The target is a DUF1150 family protein from Paracoccaceae.

Target sequence: MTDKTNPKAFPAASGQPIVYVREAQRETLPDELKRAPGPIYALHDEAGNQLALTPDRKLAFALARRNDFEPHSVH

Starting binder sequence: SLPGEFDIEKFAEKLRRKGLIEEDFRPEKKDFNDDYYEYNFPITVNGEPGVLVIYLKKDSPGPPMKMLKDKKDKSNLNKVIEKLNQ

The two are predicted to dock like this:
């Protein structure tokens, strides 16, 4: 089994879908964020849908939990 | 506004020009927590409805912008970004 389809190290907590927090690539950002200093973090689900963009990593985790997701950090 | 400063009204105008929000929609500032305001934009992308949420830091008017669509909406934020960058 590869880790491309469902990483074994990040099982969902009971009943909450997993989302991943990862640094976004600059070319994928809206123009308003392309020139922002420092990294921009993306929240995405297991299917690869991007749910959020933020320069504040702690905010990304807080927003995920508020929306009943279990956030996991990835590279 | 100043260079690097995020202007929610200009952002709303950009969404409107791209056909992502209704012509008569106006963003409403809401308290999210001690640090952030929240703006909710009912959007439509390629016939798919959703909500684009922007969080702006209260004590710093500069970038950055935060976007989180409604978790019930299966639209990918990438499609919204593609429209915005066209």
């Amino acid at each position: 089994m590869t880790d491309k389809t469902n990483p074994k190290a990040f099982p969902a907590a009971s009943g909450q879908p997993i989302v991943y927090v990862r640094e976004a690539q600059r070319e994928t950002l809206p123009d308003e964020l392309k020139r922002a200093p420092g990294p921009i973090y993306a929240l995405h689900d297991e299917a690869g849908n991007q749910l959020a963009l933020t320069p504040d990593r702690k905010l990304a985790f807080a927003l995920a939990r508020r929306n009943d997701f279990e956030p996991h950090s990835v590279h | 506004s100043l260079p690097g400063e995020f202007d929610i009204e200009k952002f709303a105008e950009k969404l409107r020009r791209k056909g992502l929000i209704e012509e008569d929609f106006r963003p409403e500032k809401k308290d999210f927590n001690d640090d952030y305001y929240e703006y909710n934009f009912p959007i439509t992308v390629n016939g798919e409805p959703g909500v684009l949420v922007i969080y702006l830091k209260k004590d710093s008017p500069g970038p950055p912008m935060k976007m989180l669509k409604d978790k019930k909406d299966k639209s990918n934020l990438n499609k919204v970004i593609e429209k915005l960058n066209q």

All structures and outcomes below are computed predictions, and none has been checked by experiment.

## Mutant 1

For the binder carrying Phe6Met, Asn76Gly and Leu77Met, predicted association with the target is strongly disfavored relative to the starting design. Originally, Phe6 rests against target Glu32, Asn76 hydrogen-bonds to target Asn49 and Gln50, and Leu77 lies along target residues Gln50 to Leu53. The mutant cannot be placed reliably on the target, so its contacts are unknown and no single replacement can be blamed.

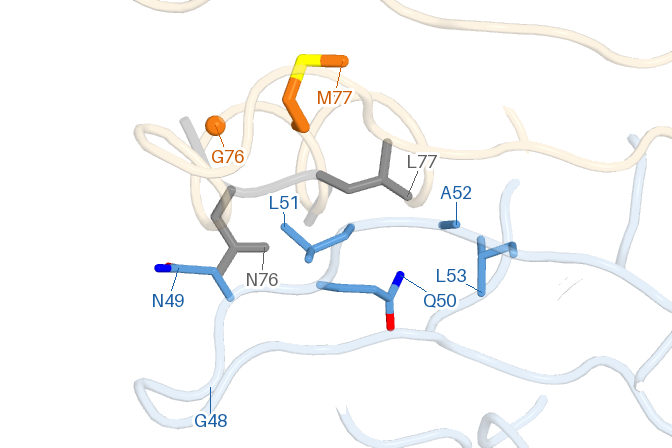
Leu77Met and Asn76Gly overlaid on the earlier pose near target Asn49 to Leu53, with old side chains gray, new ones orange and target residues blue. Only one of the repeated predictions is pictured each time, with dashes for its possible hydrogen bonds; only those that persist from model to model count as bonds in the text.

## Mutant 2

Met65Ala is predicted to be highly favorable for binding. On the binder's fourth strand, methionine only grazes target Leu53, Thr54 and Pro55, whereas alanine sits against Thr54. Binder Pro63 gains contact with target Leu33 and Pro55, although Phe11 and Lys14 let go of target Glu32. A small side chain probably lets the strand settle closer. This mutant becomes the working design.

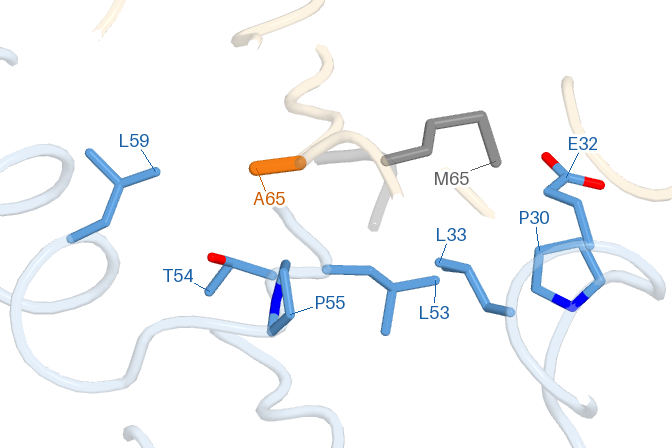
Met65Ala beside target Leu53, Thr54 and Pro55.

## Mutant 3

Asn76Leu in the binder is expected to lower affinity sharply. The loop asparagine hydrogen-bonds to target Asn49, which leucine's side chain cannot do. Neighboring Leu77 also loses its backbone hydrogen bond with target Gln50, suggesting that the disturbance spreads into the adjoining helix. Asn76 stays.

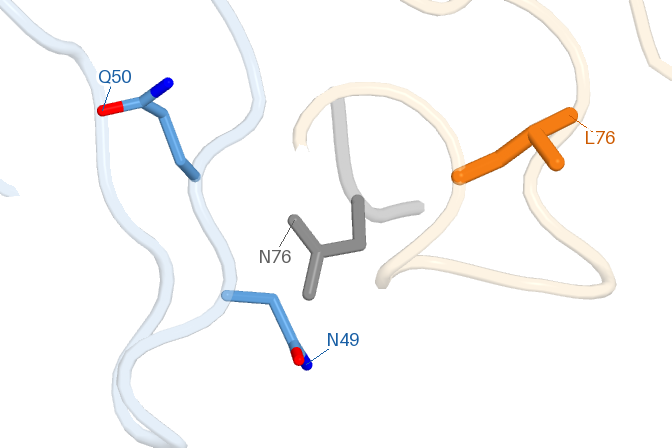
Asn76Leu near target Asn49 and Gln50.

## Mutant 4

Introduce Lys71Ala and what you get is a steep decline in predicted binding. Neither residue makes lasting contact with the target from this loop, yet the binder shifts and the hydrogen bond from Asn76 to target Asn49 disappears. Local contacts do not explain so large an effect. Lys71 is retained.

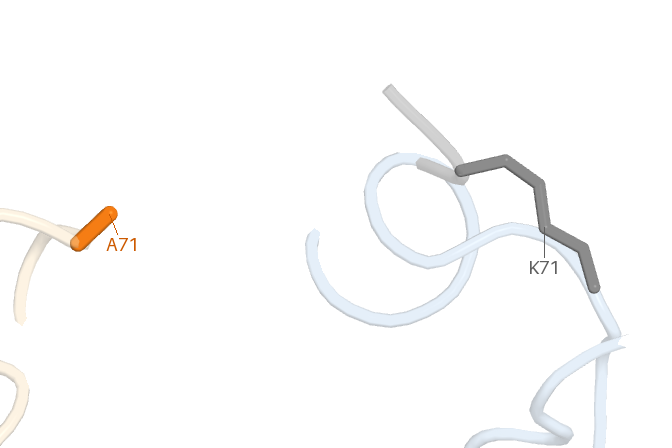
Lys71Ala, with the earlier binder overlaid on the new pose and no target residue near enough to draw.

## Mutant 5

Computed for Leu68Met: weaker binding to the target. Both residues pair with target Leu51 through the backbone of the fourth strand. Elsewhere, binder Tyr36 stops packing against target Asp56, but the cause of the decline is unclear. The working design is unchanged.

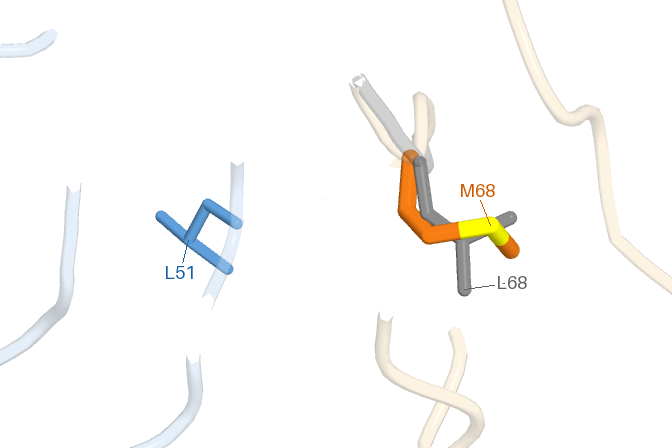
Leu68Met opposite target Leu51.

## Mutant 6

The mutant combining Arg16Lys, Lys66Leu and Leu68Met is predicted to be a better binder than the working design. Position 66 keeps its backbone pairing with target Leu53 but trades a salt bridge to target Glu32 for hydrophobic contact with target Leu33. Binder Phe11 and Lys14 return to Glu32, and Pro64 takes over from Pro63 against Leu33.

Position 16 stays off the interface, and Met68 keeps the backbone bond to target Leu51. Since Leu68Met alone was unfavorable, Leu66 is a plausible source of the gain, though this mutant does not isolate it. All three replacements enter the working design.

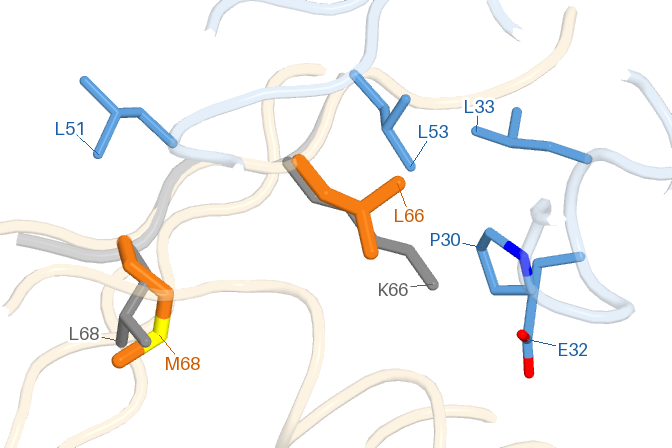
Lys66Leu and Leu68Met with target Glu32, Leu33, Leu51 and Leu53.

## Mutant 7

With Leu66Glu, modelled association is disfavored relative to the working design. Backbone pairing with target Leu53 survives, but the contact with target Leu33 gives way to a negative charge close to target Glu32. Repulsion and lost hydrophobic packing probably both contribute. Leu66 stays.

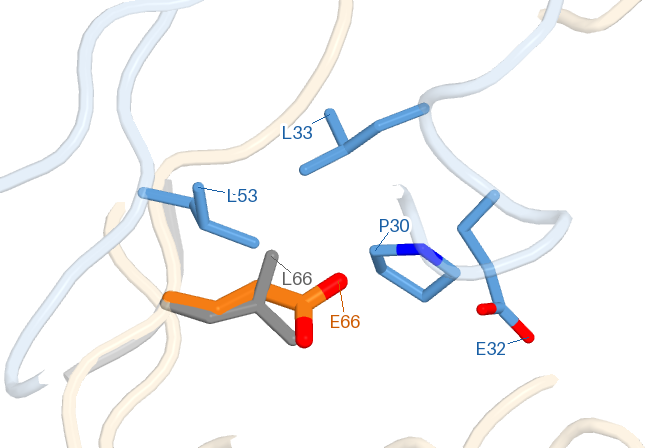
Leu66Glu near target Glu32, Leu33 and Leu53.

## Mutant 8

Together, Phe32Pro, Ala65Trp and Met67Trp are predicted to be very unfavorable for binding. Proline gives up the hold that Phe32, on the first strand, has on target helix residues Leu63 and Arg66. Trp65 hydrogen-bonds to target Thr54 and reaches Leu59 and Leu63, while Trp67 keeps methionine's partners, target Ala52, Leu63 and Asn67.

Meanwhile, binder Tyr36 loses target Asp56, and Tyr55 loses target Leu63. The bulky rings may wedge the binder's sheet away from the helix, though the proline could also be responsible. None is kept.

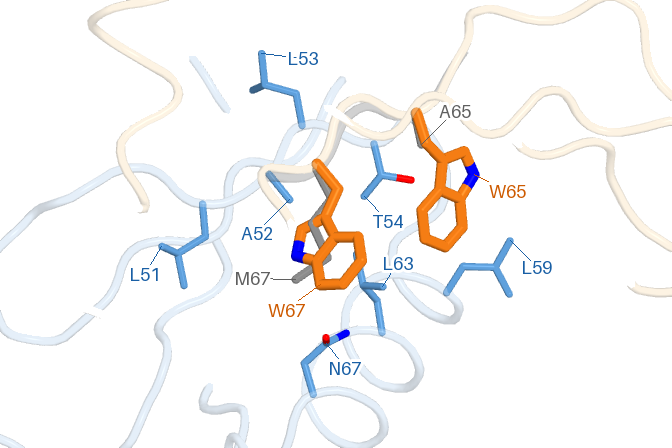
Ala65Trp and Met67Trp among target Ala52, Thr54, Leu59, Leu63 and Asn67.

## Mutant 9

Phe11Leu is expected to leave affinity essentially intact. In the binder's first helix, phenylalanine leans on target Glu32, while leucine only brushes it, and Phe6 loses that contact too. This packing appears to contribute little. With no gain, the working design keeps Phe11.

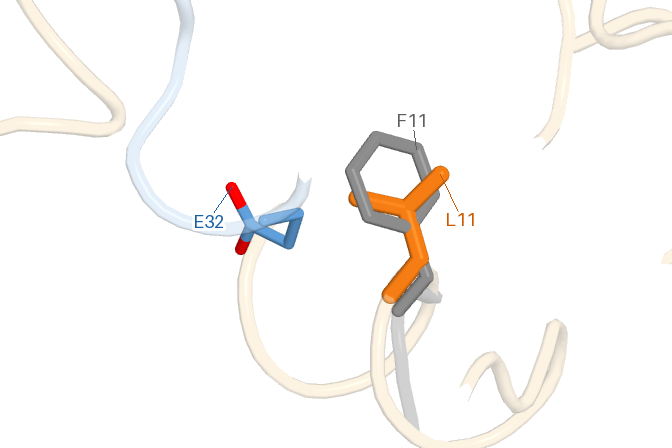
Phe11Leu beside target Glu32.

## Mutant 10

Introducing Asn78Gln brings no real shift in predicted binding. Asparagine, in the binder's second helix, hydrogen-bonds to target Gln50, whereas the longer glutamine merely skims Thr28 and Gln50. Either that bond is dispensable or a new contact between binder Leu66 and target Pro30 compensates. Asn78 remains.

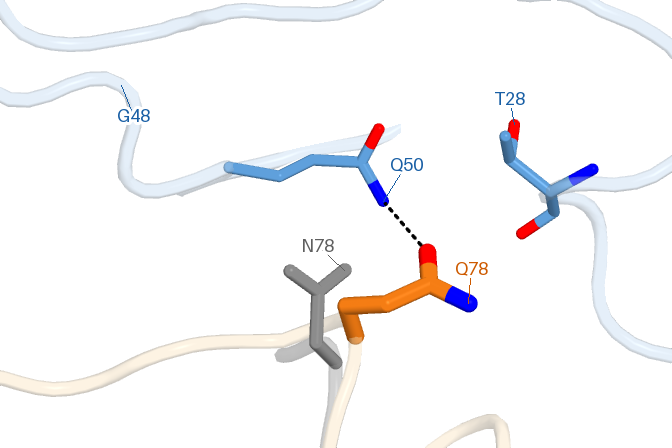
Asn78Gln near target Thr28 and Gln50.

## Mutant 11

For Phe11Ile, the computed result is weaker binding. Isoleucine has no lasting contact with target Glu32, and binder Leu66 comes away from target Leu33. Because leucine was tolerated here, the problem may be isoleucine's branching next to the backbone, which suits helices less well and could disturb nearby packing. Phe11 stays.

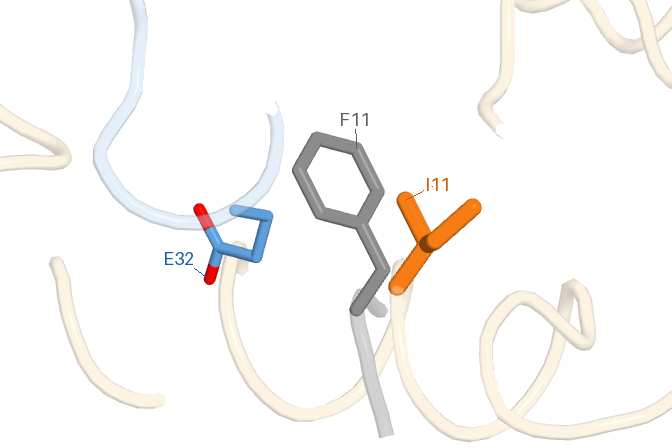
Phe11Ile beside target Glu32.

## Mutant 12

The Tyr36Glu, Pro63Met and Asn85Gln mutant is predicted to be a worse binder than the working design. Tyr36, on the second strand, hydrogen-bonds to target Asp56 and covers Leu59. Glutamate loses both interactions and brings a like charge near Asp56, although binder Lys57 now forms a salt bridge with that aspartate.

In the loop, Met63 adds target Leu33, Ile40 and Leu53 to proline's contacts with Ala36 and Pro55. Gln85 still hydrogen-bonds to the target backbone, at Thr28 and Leu29 instead of Leu29 and Asp31. Losing the tyrosine may outweigh the extra packing, but the effects cannot be separated. The mutant is set aside.

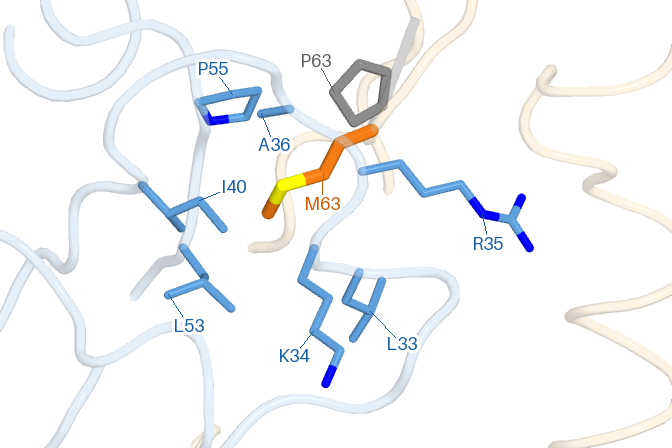
Pro63Met among target Leu33, Ala36, Ile40, Leu53 and Pro55.

## Mutant 13

For the binder carrying Met67Ile, Asn76Ser and Asn85Val, predicted association is less favorable than for the working design. Ile67 touches target Ala52 and Leu63 but no longer Asn67, and binder Phe32 loses target Leu63. Val85 keeps contact with target Pro30 but lacks the amide that bonds to the backbone of Leu29 and Asp31. Position 76 now has no stable target contact as either asparagine or serine. The loss could arise at several sites, and none of the replacements is adopted.

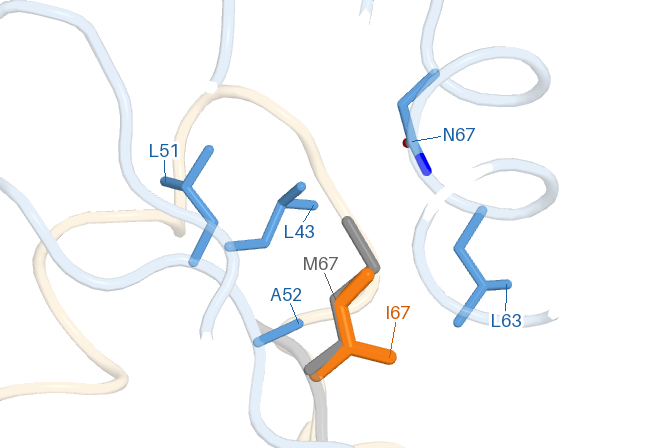
Met67Ile near target Ala52, Leu63 and Asn67.

## Mutant 14

Ala65Glu is predicted to be strongly unfavorable for binding. Glutamate adds a hydrogen bond to target Thr54 and reaches Leu59, yet binder Met67 loses target Leu63 and Tyr36 stops packing on target Asp56. As with methionine and tryptophan, the side chain seems too large, and here it also puts a charge in largely hydrophobic surroundings. Ala65 stays.

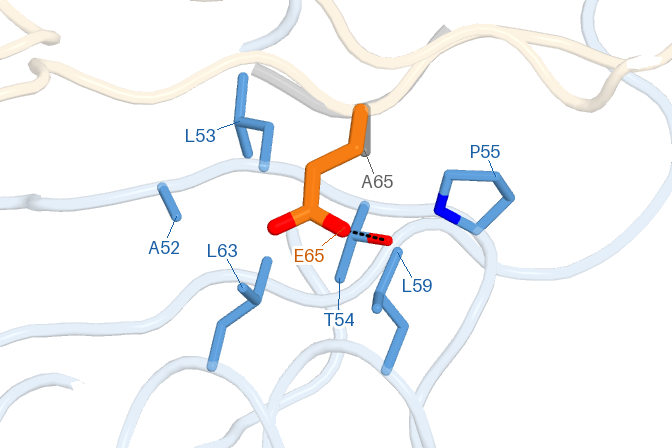
Ala65Glu near target Thr54, Leu59 and Leu63.

## Mutant 15

Combining Tyr55Leu, Ala65Phe and Met67Tyr is expected to lower affinity greatly. On the third strand, Leu55 only grazes target Leu63, where tyrosine packed against it. Phe65 spreads from target Thr54 to Leu59, Ala60 and Leu63, while Tyr67 retains only target Ala52. The result fits crowding at position 65, although the other replacements also give up contacts. The working design stands.

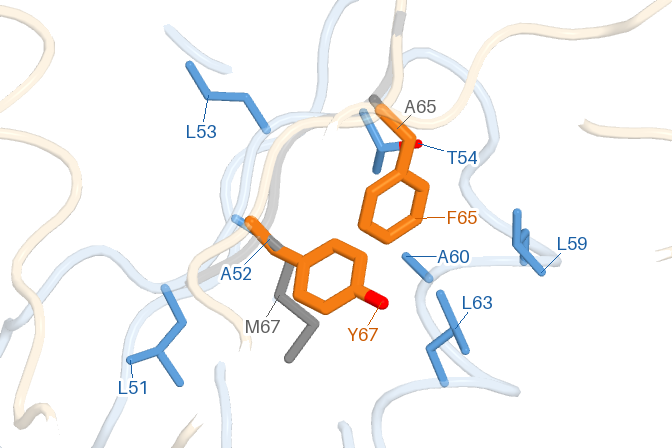
Ala65Phe and Met67Tyr among target Ala52, Thr54, Leu59, Ala60 and Leu63.

## Mutant 16

Introduce Met67Ile alone and predicted binding declines. Isoleucine keeps target Ala52 and Leu63 but loses Asn67, probably because it lacks methionine's reach. This replacement could therefore account for at least part of the loss in mutant 13. Met67 is retained.

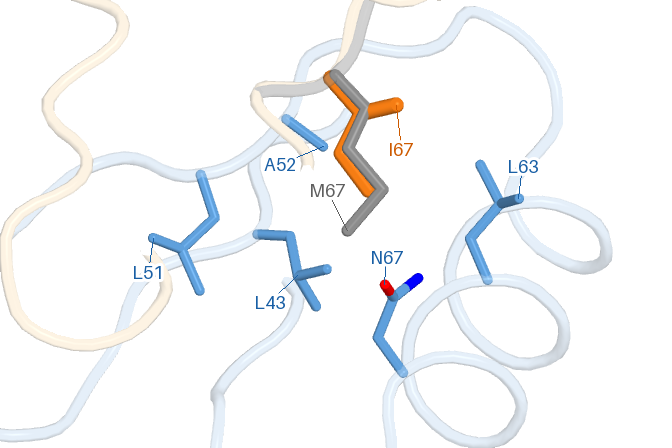
Met67Ile on its own, with target Ala52, Leu63 and Asn67.

## The resulting design

The best design is mutant 6, which carries Arg16Lys, Met65Ala, Lys66Leu and Leu68Met. It has a confidently modelled interface and is predicted to bind far better than the starting design.

Final binder sequence: SLPGEFDIEKFAEKLKRKGLIEEDFRPEKKDFNDDYYEYNFPITVNGEPGVLVIYLKKDSPGPPALMMKDKKDKSNLNKVIEKLNQ

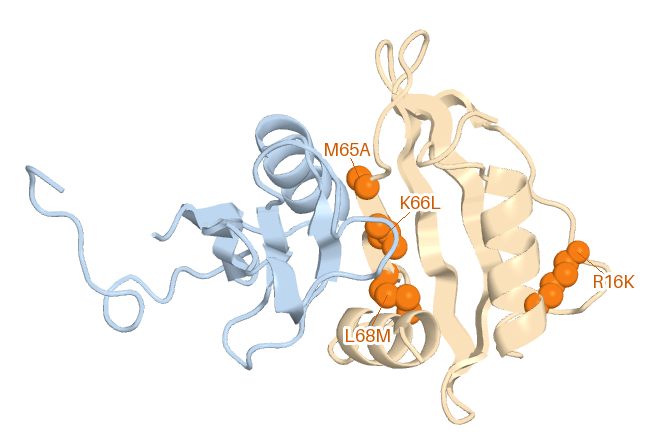
The final complex, with the target pale blue, the binder pale orange and the side chains changed from the start as orange spheres.

## What this target wants

The predictions favor a binder strand that pairs its backbone with target Leu51 and Leu53 through positions 68 and 66. Along it, they prefer a small residue at 65 against target Thr54, a hydrophobic one at 66 against target Leu33, and a long, flexible methionine at 67 reaching target Leu63 and Asn67. Met68 is carried along without evidence that it helps.

Around that strand, the favored design holds the target's Leu59 to Arg66 helix with aromatic Phe32, Tyr36 and Tyr55, lays Leu77 along target Gln50 to Leu53, and bonds Asn85 to the target backbone near Pro30. These binder residues were changed only in combinations, so their individual worth is uncertain.

Binder positions 11 and 78 tolerate leucine and glutamine respectively, while Lys71 and Asn76 are best preserved despite lacking steady target contacts in the final model. The predictions disfavor isoleucine at 11 or 67, negative charge beside target Glu32 and possibly Asp56, and above all a larger side chain at 65, even one that adds contacts.